# Side-chain edits in a minibinder against a Burkholderiales Rieske protein

The binder covered an exposed, largely hydrophobic strand of a Rieske domain-containing protein from Burkholderiales, together with neighbouring loops and a short helix. All structures and binding effects described here were predicted by computation, not measured.

Target sequence: MSRQIPVGTVGELAPGQRKLVFIEGRSLVLFNIGGAIRAIDNSCPHNGASLASGKLDGNMLSCPAHGLRFDLTTGCTPGANPLCLTSFPLREADGKLLIELDRPAK

Starting binder, 78 residues: MRLVRRLKREFGFPERDLREYVRRMIDYYEEEYGEESEEETNERVLEKMKRMFFGADYRLSQETKDEMREVIREVRAQ

A model of the two together, with the target as the first chain:
Amino acid sequence: MSRQIPVGTVGELAPGQRKLVFIEGRSLVLFNIGGAIRAIDNSCPHNGASLASGKLDGNMLSCPAHGLRFDLTTGCTPGANPLCLTSFPLREADGKLLIELDRPAK
Amino acid sequence: MRLVRRLKREFGFPERDLREYVRRMIDYYEEEYGEESEEETNERVLEKMKRMFFGADYRLSQETKDEMREVIREVRAQ
């Protein structure tokens, strides 16, 4: 069953800002993209680099190791054969930012 | 400490937040691997700090590893 895990507070990230999160053994990064918060696995799917250190230019996040660019609105590189980030569904409830983790109860 | 200043400068990551996450890592790995020694748990925390801030394939200098271990030691002493 999915679990709802708090990872921040609504409004704490201004557009263009990011937040590293460690929760339940996972490293995630949150980005504010034009007012929308995205939660992704911090590990670049190409090479395992830390995406939190990547440059953000508008919606495009550059992986710091090889410069591979991900469009954060789609979650993927552009083109016909994309490489995609691992994303986590994120919701707002009671002033908190919550992610869904797919784990059995205990 | 150069590591703490670097993380603050590069990520806007204040020292309090670094220590909080190190505490969370220690607690997580001790819970998940309760039969391991403190030293073994510290090495898991060090590896996770590397992956979180630098990436899986990054090669840490000995100086940076020593700084990470110092943070772990300081957090455990609190």
């Amino acid at each position: 069953m999915s679990r709802q895990i708090p990872v921040g507070t609504v409004g704490e990230l201004a557009p263009g800002q990011r937040k590293l999160v460690f929760i339940e053994g996972r490293s995630l990064v949150l980005f504010n993209i034009g007012g929308a918060i995205r939660a992704i696995d911090n590990s670049c799917p190409h090479n395992g680099a830390s995406l939190a250190s990547g440059k953000l230019d508008g919606n495009m996040l550059s992986c710091p190791a090889h410069g591979l660019r991900f469009d954060l609105t789609t979650g993927c590189t552009p083109g016909a054969n994309p490489l995609c980030l691992t994303s986590f569904p994120l919701r707002e409830a009671d002033g908190k930012l919550l992610i869904e983790l797919d784990r059995p109860a205990k | 400490m150069r590591l703490v200043r670097r993380l603050k400068r590069e990520f806007g990551f204040p020292e309090r937040d670094l220590r909080e996450y190190v505490r969370r890592m220690i607690d997580y790995y001790e819970e998940e691997y309760g039969e391991e020694s403190e030293e073994e748990t510290n090495e898991r925390v060090l590896e996770k700090m590397k992956r979180m801030f630098f990436g899986a394939d990054y090669r840490l200098s000995q100086e940076t590893k020593d700084e990470m271990r110092e943070v772990i030691r300081e957090v455990r002493a609190q």

Initially, binder Y21, M25 and Y28 on helix 2 lay along the target stretch from L20 to G25, which K48, M52 and F53 on helix 3 also contacted. Binder F11 rested against target A52 and S53. Each mutant was made from, and compared with, the best design so far, called the current lead.

## 1. F13V and F54V

Together, F13V and F54V were expected to leave binding about the same. Loop residue 13 lost its packing against target L20, while position 54 in helix 3 still only grazed target S50. Neither ring appeared essential, and the starting design remained the current lead.

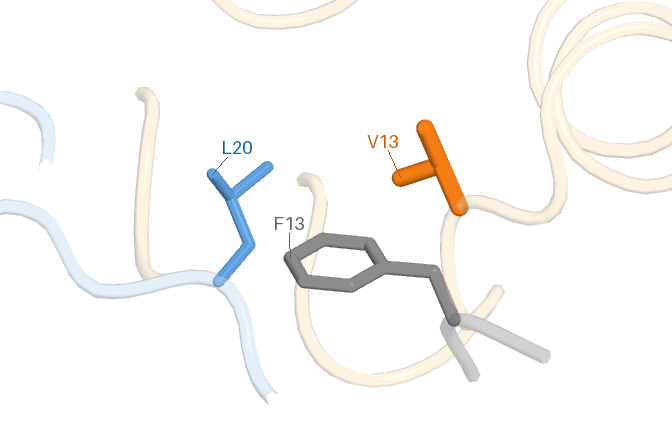
F13V beside target L20, with the old side chain gray, the new one orange and the target blue. These views use one predicted model apiece and draw its polar contacts as dashes; the description keeps to bonds found in a majority of the models.

## 2. M52W and A56Y

The mutant combining M52W and A56Y was expected to hurt binding and was dropped. Binder M52 had nestled among target L20, V21, F22 and S27, its backbone hydrogen-bonded to target N42 and S50, while loop residue A56 had brushed target G48. The mutant could not be placed reliably. Crowding was plausible, but either edit could have been responsible.

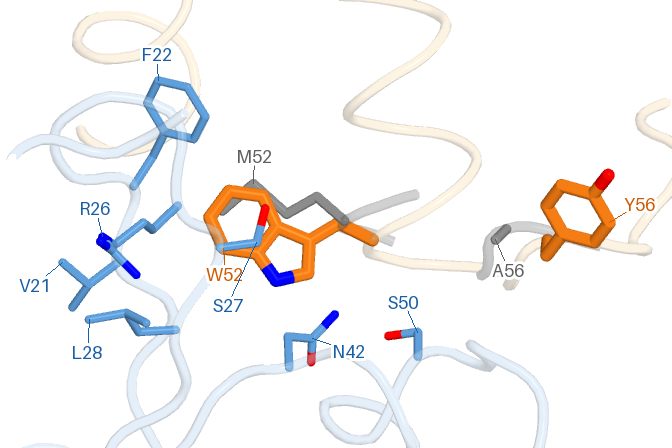
M52W and A56Y with target V21, F22, S27, N42 and S50.

## 3. Y21F and Y28E

Pairing Y21F with Y28E in helix 2 was expected to hurt. Y21F removed the hydroxyl that had bonded to the backbone of target L20, and Y28E removed a ring lying against target F22, E24 and G25. With no dependable model of the complex, the two effects could not be separated. Neither edit was kept.

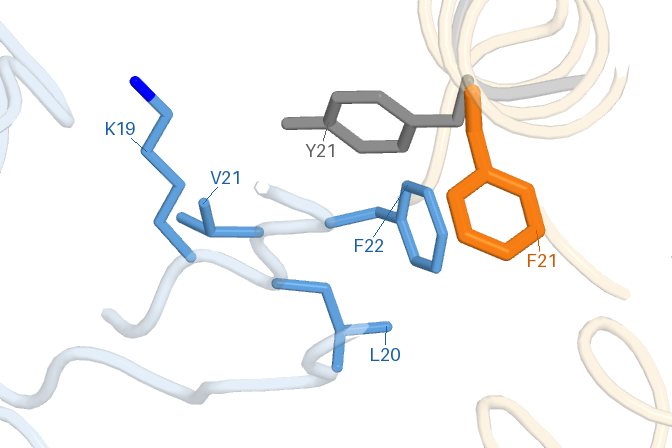
Y21F, laid onto the earlier design's pose, with target K19 to F22.

## 4. D57N

D57N was expected to make little difference and was set aside. The loop aspartate had no stable contact, whereas asparagine hydrogen-bonded to the backbone of target N47. A peripheral bond like this may have done little more than replace one to water.

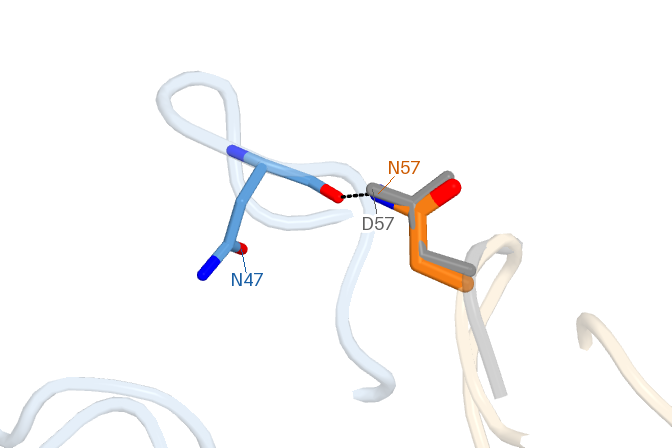
D57N beside target N47.

## 5. Y28S

On its own, Y28S was expected to hurt binding, so tyrosine stayed. Its ring had covered target F22, E24 and G25, and the serine mutant's placement was uncertain. Serine was probably too small to cover that patch.

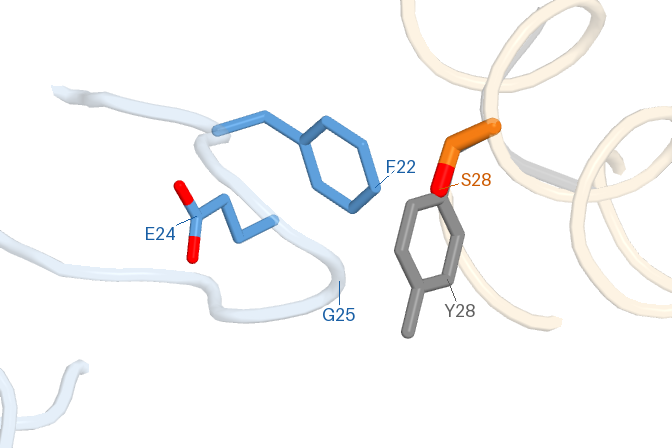
Y28S, overlaid on the earlier design's pose, with target F22, E24 and G25.

## 6. F53L

The expected effect of F53L was neutral, leaving the current lead unchanged. This helix 3 position gave up packing against target L20, while its backbone gained a hydrogen bond to target S53. The loss and gain may have offset each other.

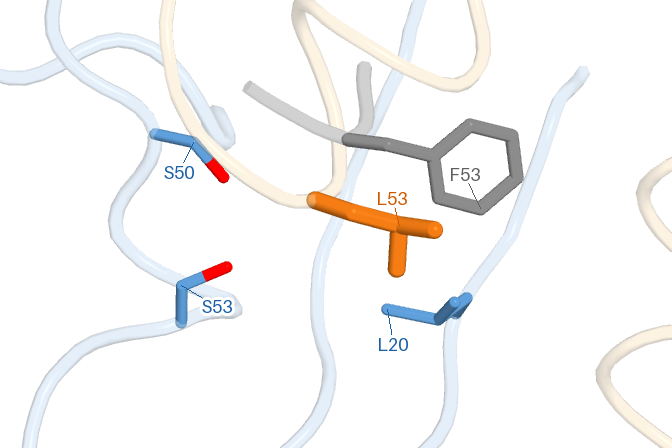
F53L with target L20, S50 and S53.

## 7. Y21Q

Y21Q was expected to help greatly, and this mutant became the current lead. Tyrosine had leaned on target L20 and V21 and hydrogen-bonded to the L20 backbone. Glutamine kept the V21 contact but bonded to the backbone of target F22 instead. A slim, flexible amide probably suited the strand's exposed backbone better than a bulky ring.

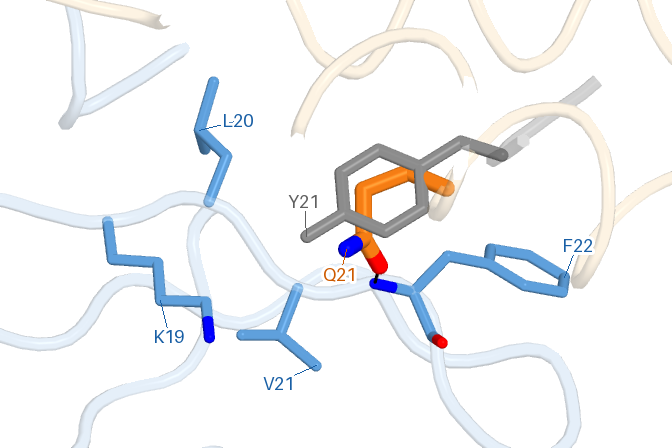
Y21Q with target K19, L20, V21 and F22.

## 8. D57N

In the Q21 background, D57N was expected neither to help nor to hurt. Both side chains only skimmed target N47, and the hydrogen bond seen in mutant 4 did not recur. Aspartate was retained.

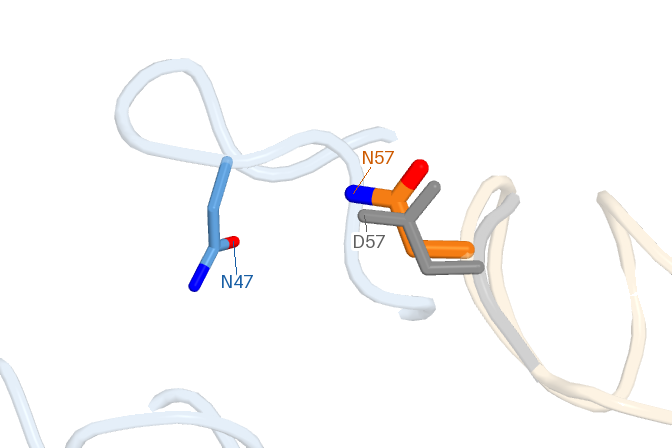
D57N near target N47.

## 9. R24S

The helix 2 edit R24S was expected to hurt and was not adopted. In the current lead, arginine lay against target F22 and hydrogen-bonded to its backbone, whereas serine scarcely reached it. A backbone hydrogen bond between binder A56 and target G48 also disappeared, suggesting that the effect spread across the interface.

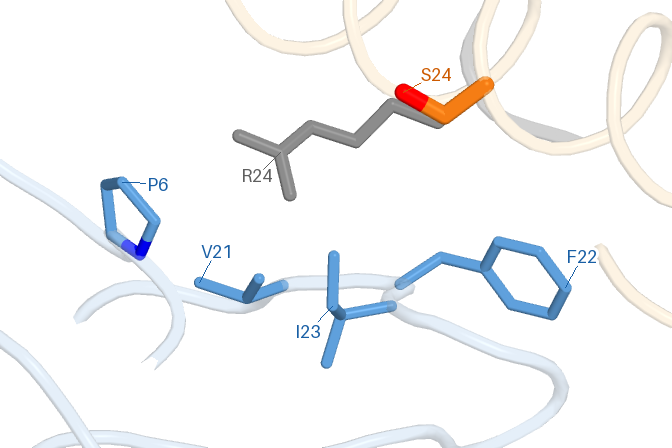
R24S with target P6, V21, F22 and I23.

## 10. Q21W

Q21W was expected to hurt severely, and glutamine stayed. The edit removed the side chain that contacted target V21 and bonded to the target F22 backbone, and no reliable binding arrangement emerged. As with tyrosine, a large, rigid ring seemed a poorer fit here than the amide.

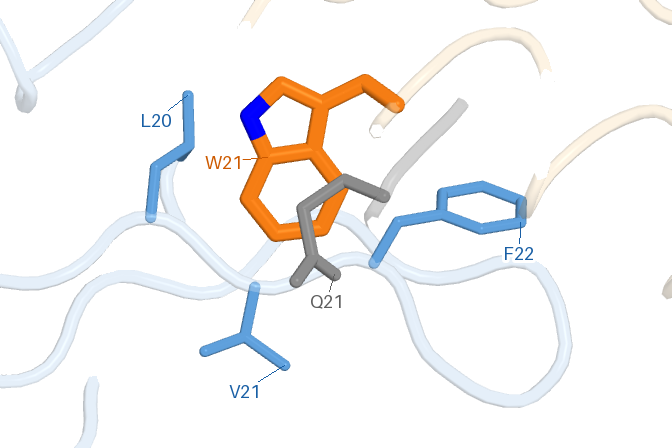
Q21W with target L20, V21 and F22.

## 11. R24G

Removing a side chain with R24G was expected to hurt, so the current lead stood. Glycine lost the hydrogen bond to the target F22 backbone and nearly all the packing there. It may also have weakened helix 2, but the serine result pointed to lost reach as the shared cause.

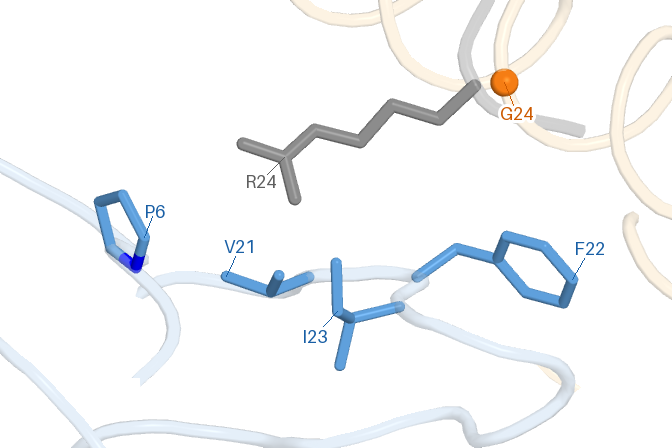
R24G with target P6 and V21 to I23.

## 12. M25S and G55Y

In combination, M25S and G55Y were expected to hurt, and both were discarded. Serine 25 still contacted target F22. Loop residue 55, previously just brushing target G48 to S50, now lay against target A49, P64 and A65 and bonded to the P64 backbone. However, the hydrogen bonds from binder R24 to target F22 and from binder A56 to target G48 were lost. These losses may have outweighed the gains, though neither edit was tested alone.

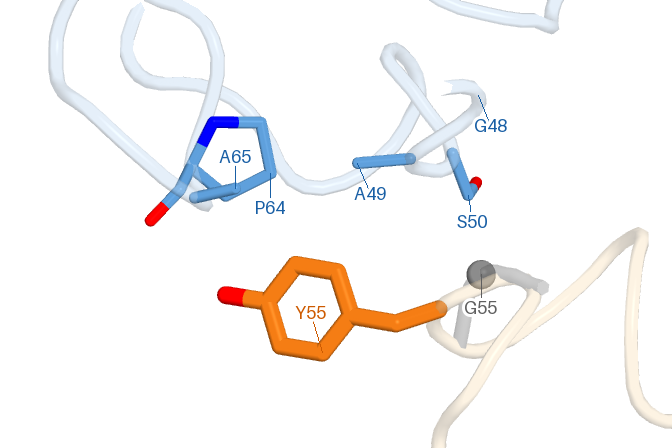
G55Y with target G48, A49, S50, P64 and A65.

## 13. K48M

K48M in helix 3 was expected to help and joined Q21 in the current lead. Both side chains rested against target F22, but methionine probably suited the ring better because it brought no charge to a hydrophobic patch. Binder R24 also moved its hydrogen bond from the backbone of target F22 to that of target P6.

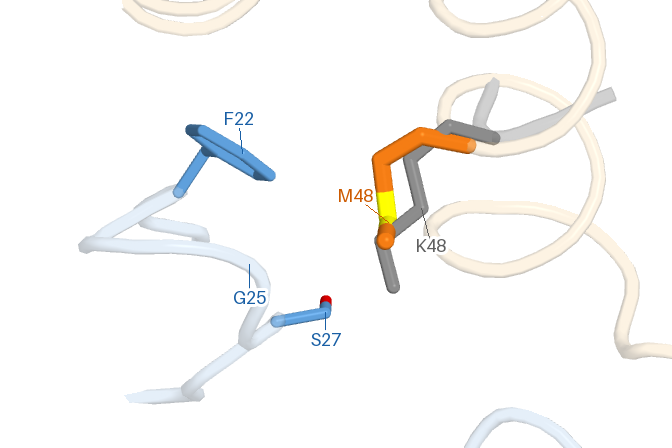
K48M with target F22, G25 and S27.

## 14. E10M and F13M

Together, E10M and F13M were expected to help, and both were carried forward. Position 10 in helix 1 had no stable target contact before or after, and position 13 loosened its contact with target L20, so direct contacts did not explain the gain. Elsewhere, binder F11 reached target L20, binder R24 regained its bond to the target F22 backbone, and binder A56 settled against target G48. The pair may have improved the overall seating, but neither edit could be credited alone.

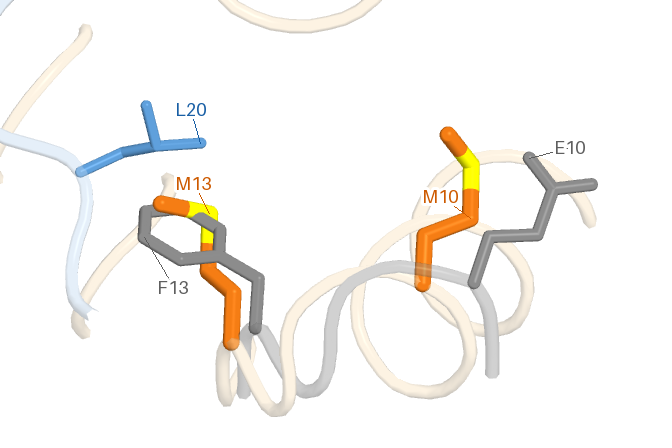
F13M and E10M with target L20.

## 15. Y33N

No appreciable change in binding was expected from Y33N, which was not kept. Neither residue at this loop position made a lasting target contact, consistent with a site outside the interface.

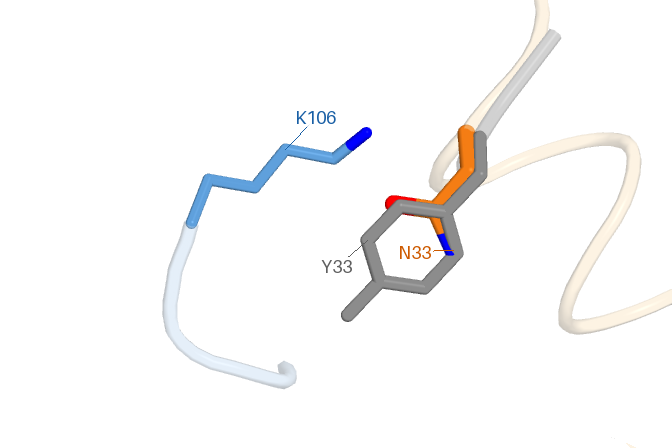
Y33N with target K106.

## 16. Y28D

Y28D was expected to hurt and was rejected. Aspartate still contacted target F22 and E24, and it replaced packing against target G25 with a hydrogen bond to that residue's backbone. Repulsion from target E24 was possible, but loss of the broad ring better explained why serine also fared worse.

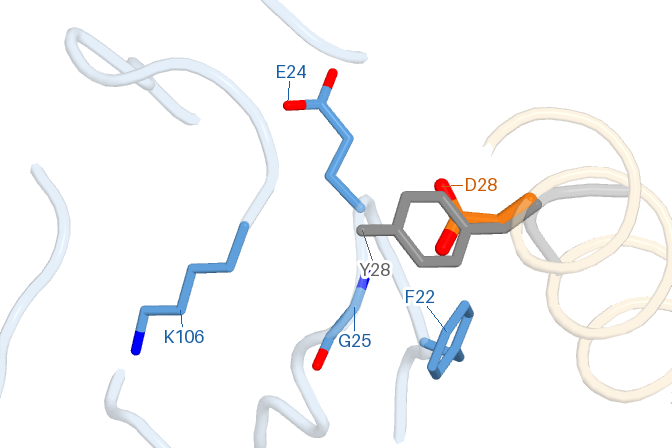
Y28D with target F22, E24, G25 and K106.

## The final design and the target's preferences

The best design overall was mutant 14, carrying E10M, F13M, Y21Q and K48M. It was predicted to bind far better than the start.

Final sequence: MRLVRRLKRMFGMPERDLREQVRRMIDYYEEEYGEESEEETNERVLEMMKRMFFGADYRLSQETKDEMREVIREVRAQ

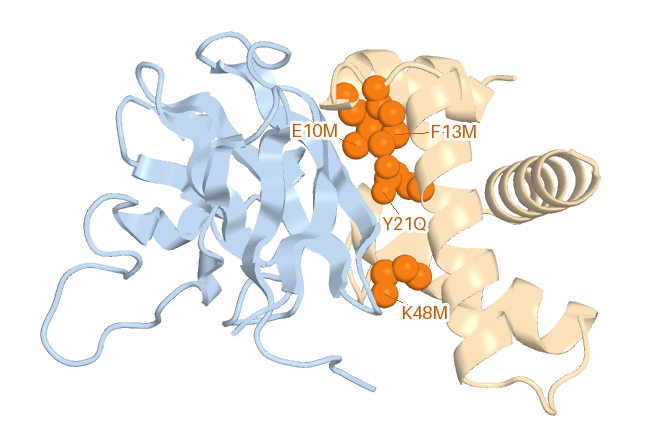
The final complex, with the target pale blue, the binder pale orange and side chains differing from the start as orange spheres.

The predictions favored a binder that surrounded target F22 with side-chain packing and hydrogen-bonded to its backbone. Binder M25, Y28, Y29, M48 and M52 supplied packing, with an aromatic ring preferred at 28 and methionine over lysine at 48. The hydrogen bonds came from a slender amide at 21 and a long arginine at 24, which also reached the target P6 backbone. Binder F11, M52 and F53 covered target L20, and binder A56 paired with the target G48 backbone. Methionines at binder positions 10 and 13 were favored as a pair, while positions 33, 53, 54 and 57 tolerated the edits tried.

The predictions argued against bulky rings at binder position 21, short residues at 24, and small or acidic residues at 28. They also disfavored M52W with A56Y and M25S with G55Y, both of which added aromatic bulk near the end of helix 3.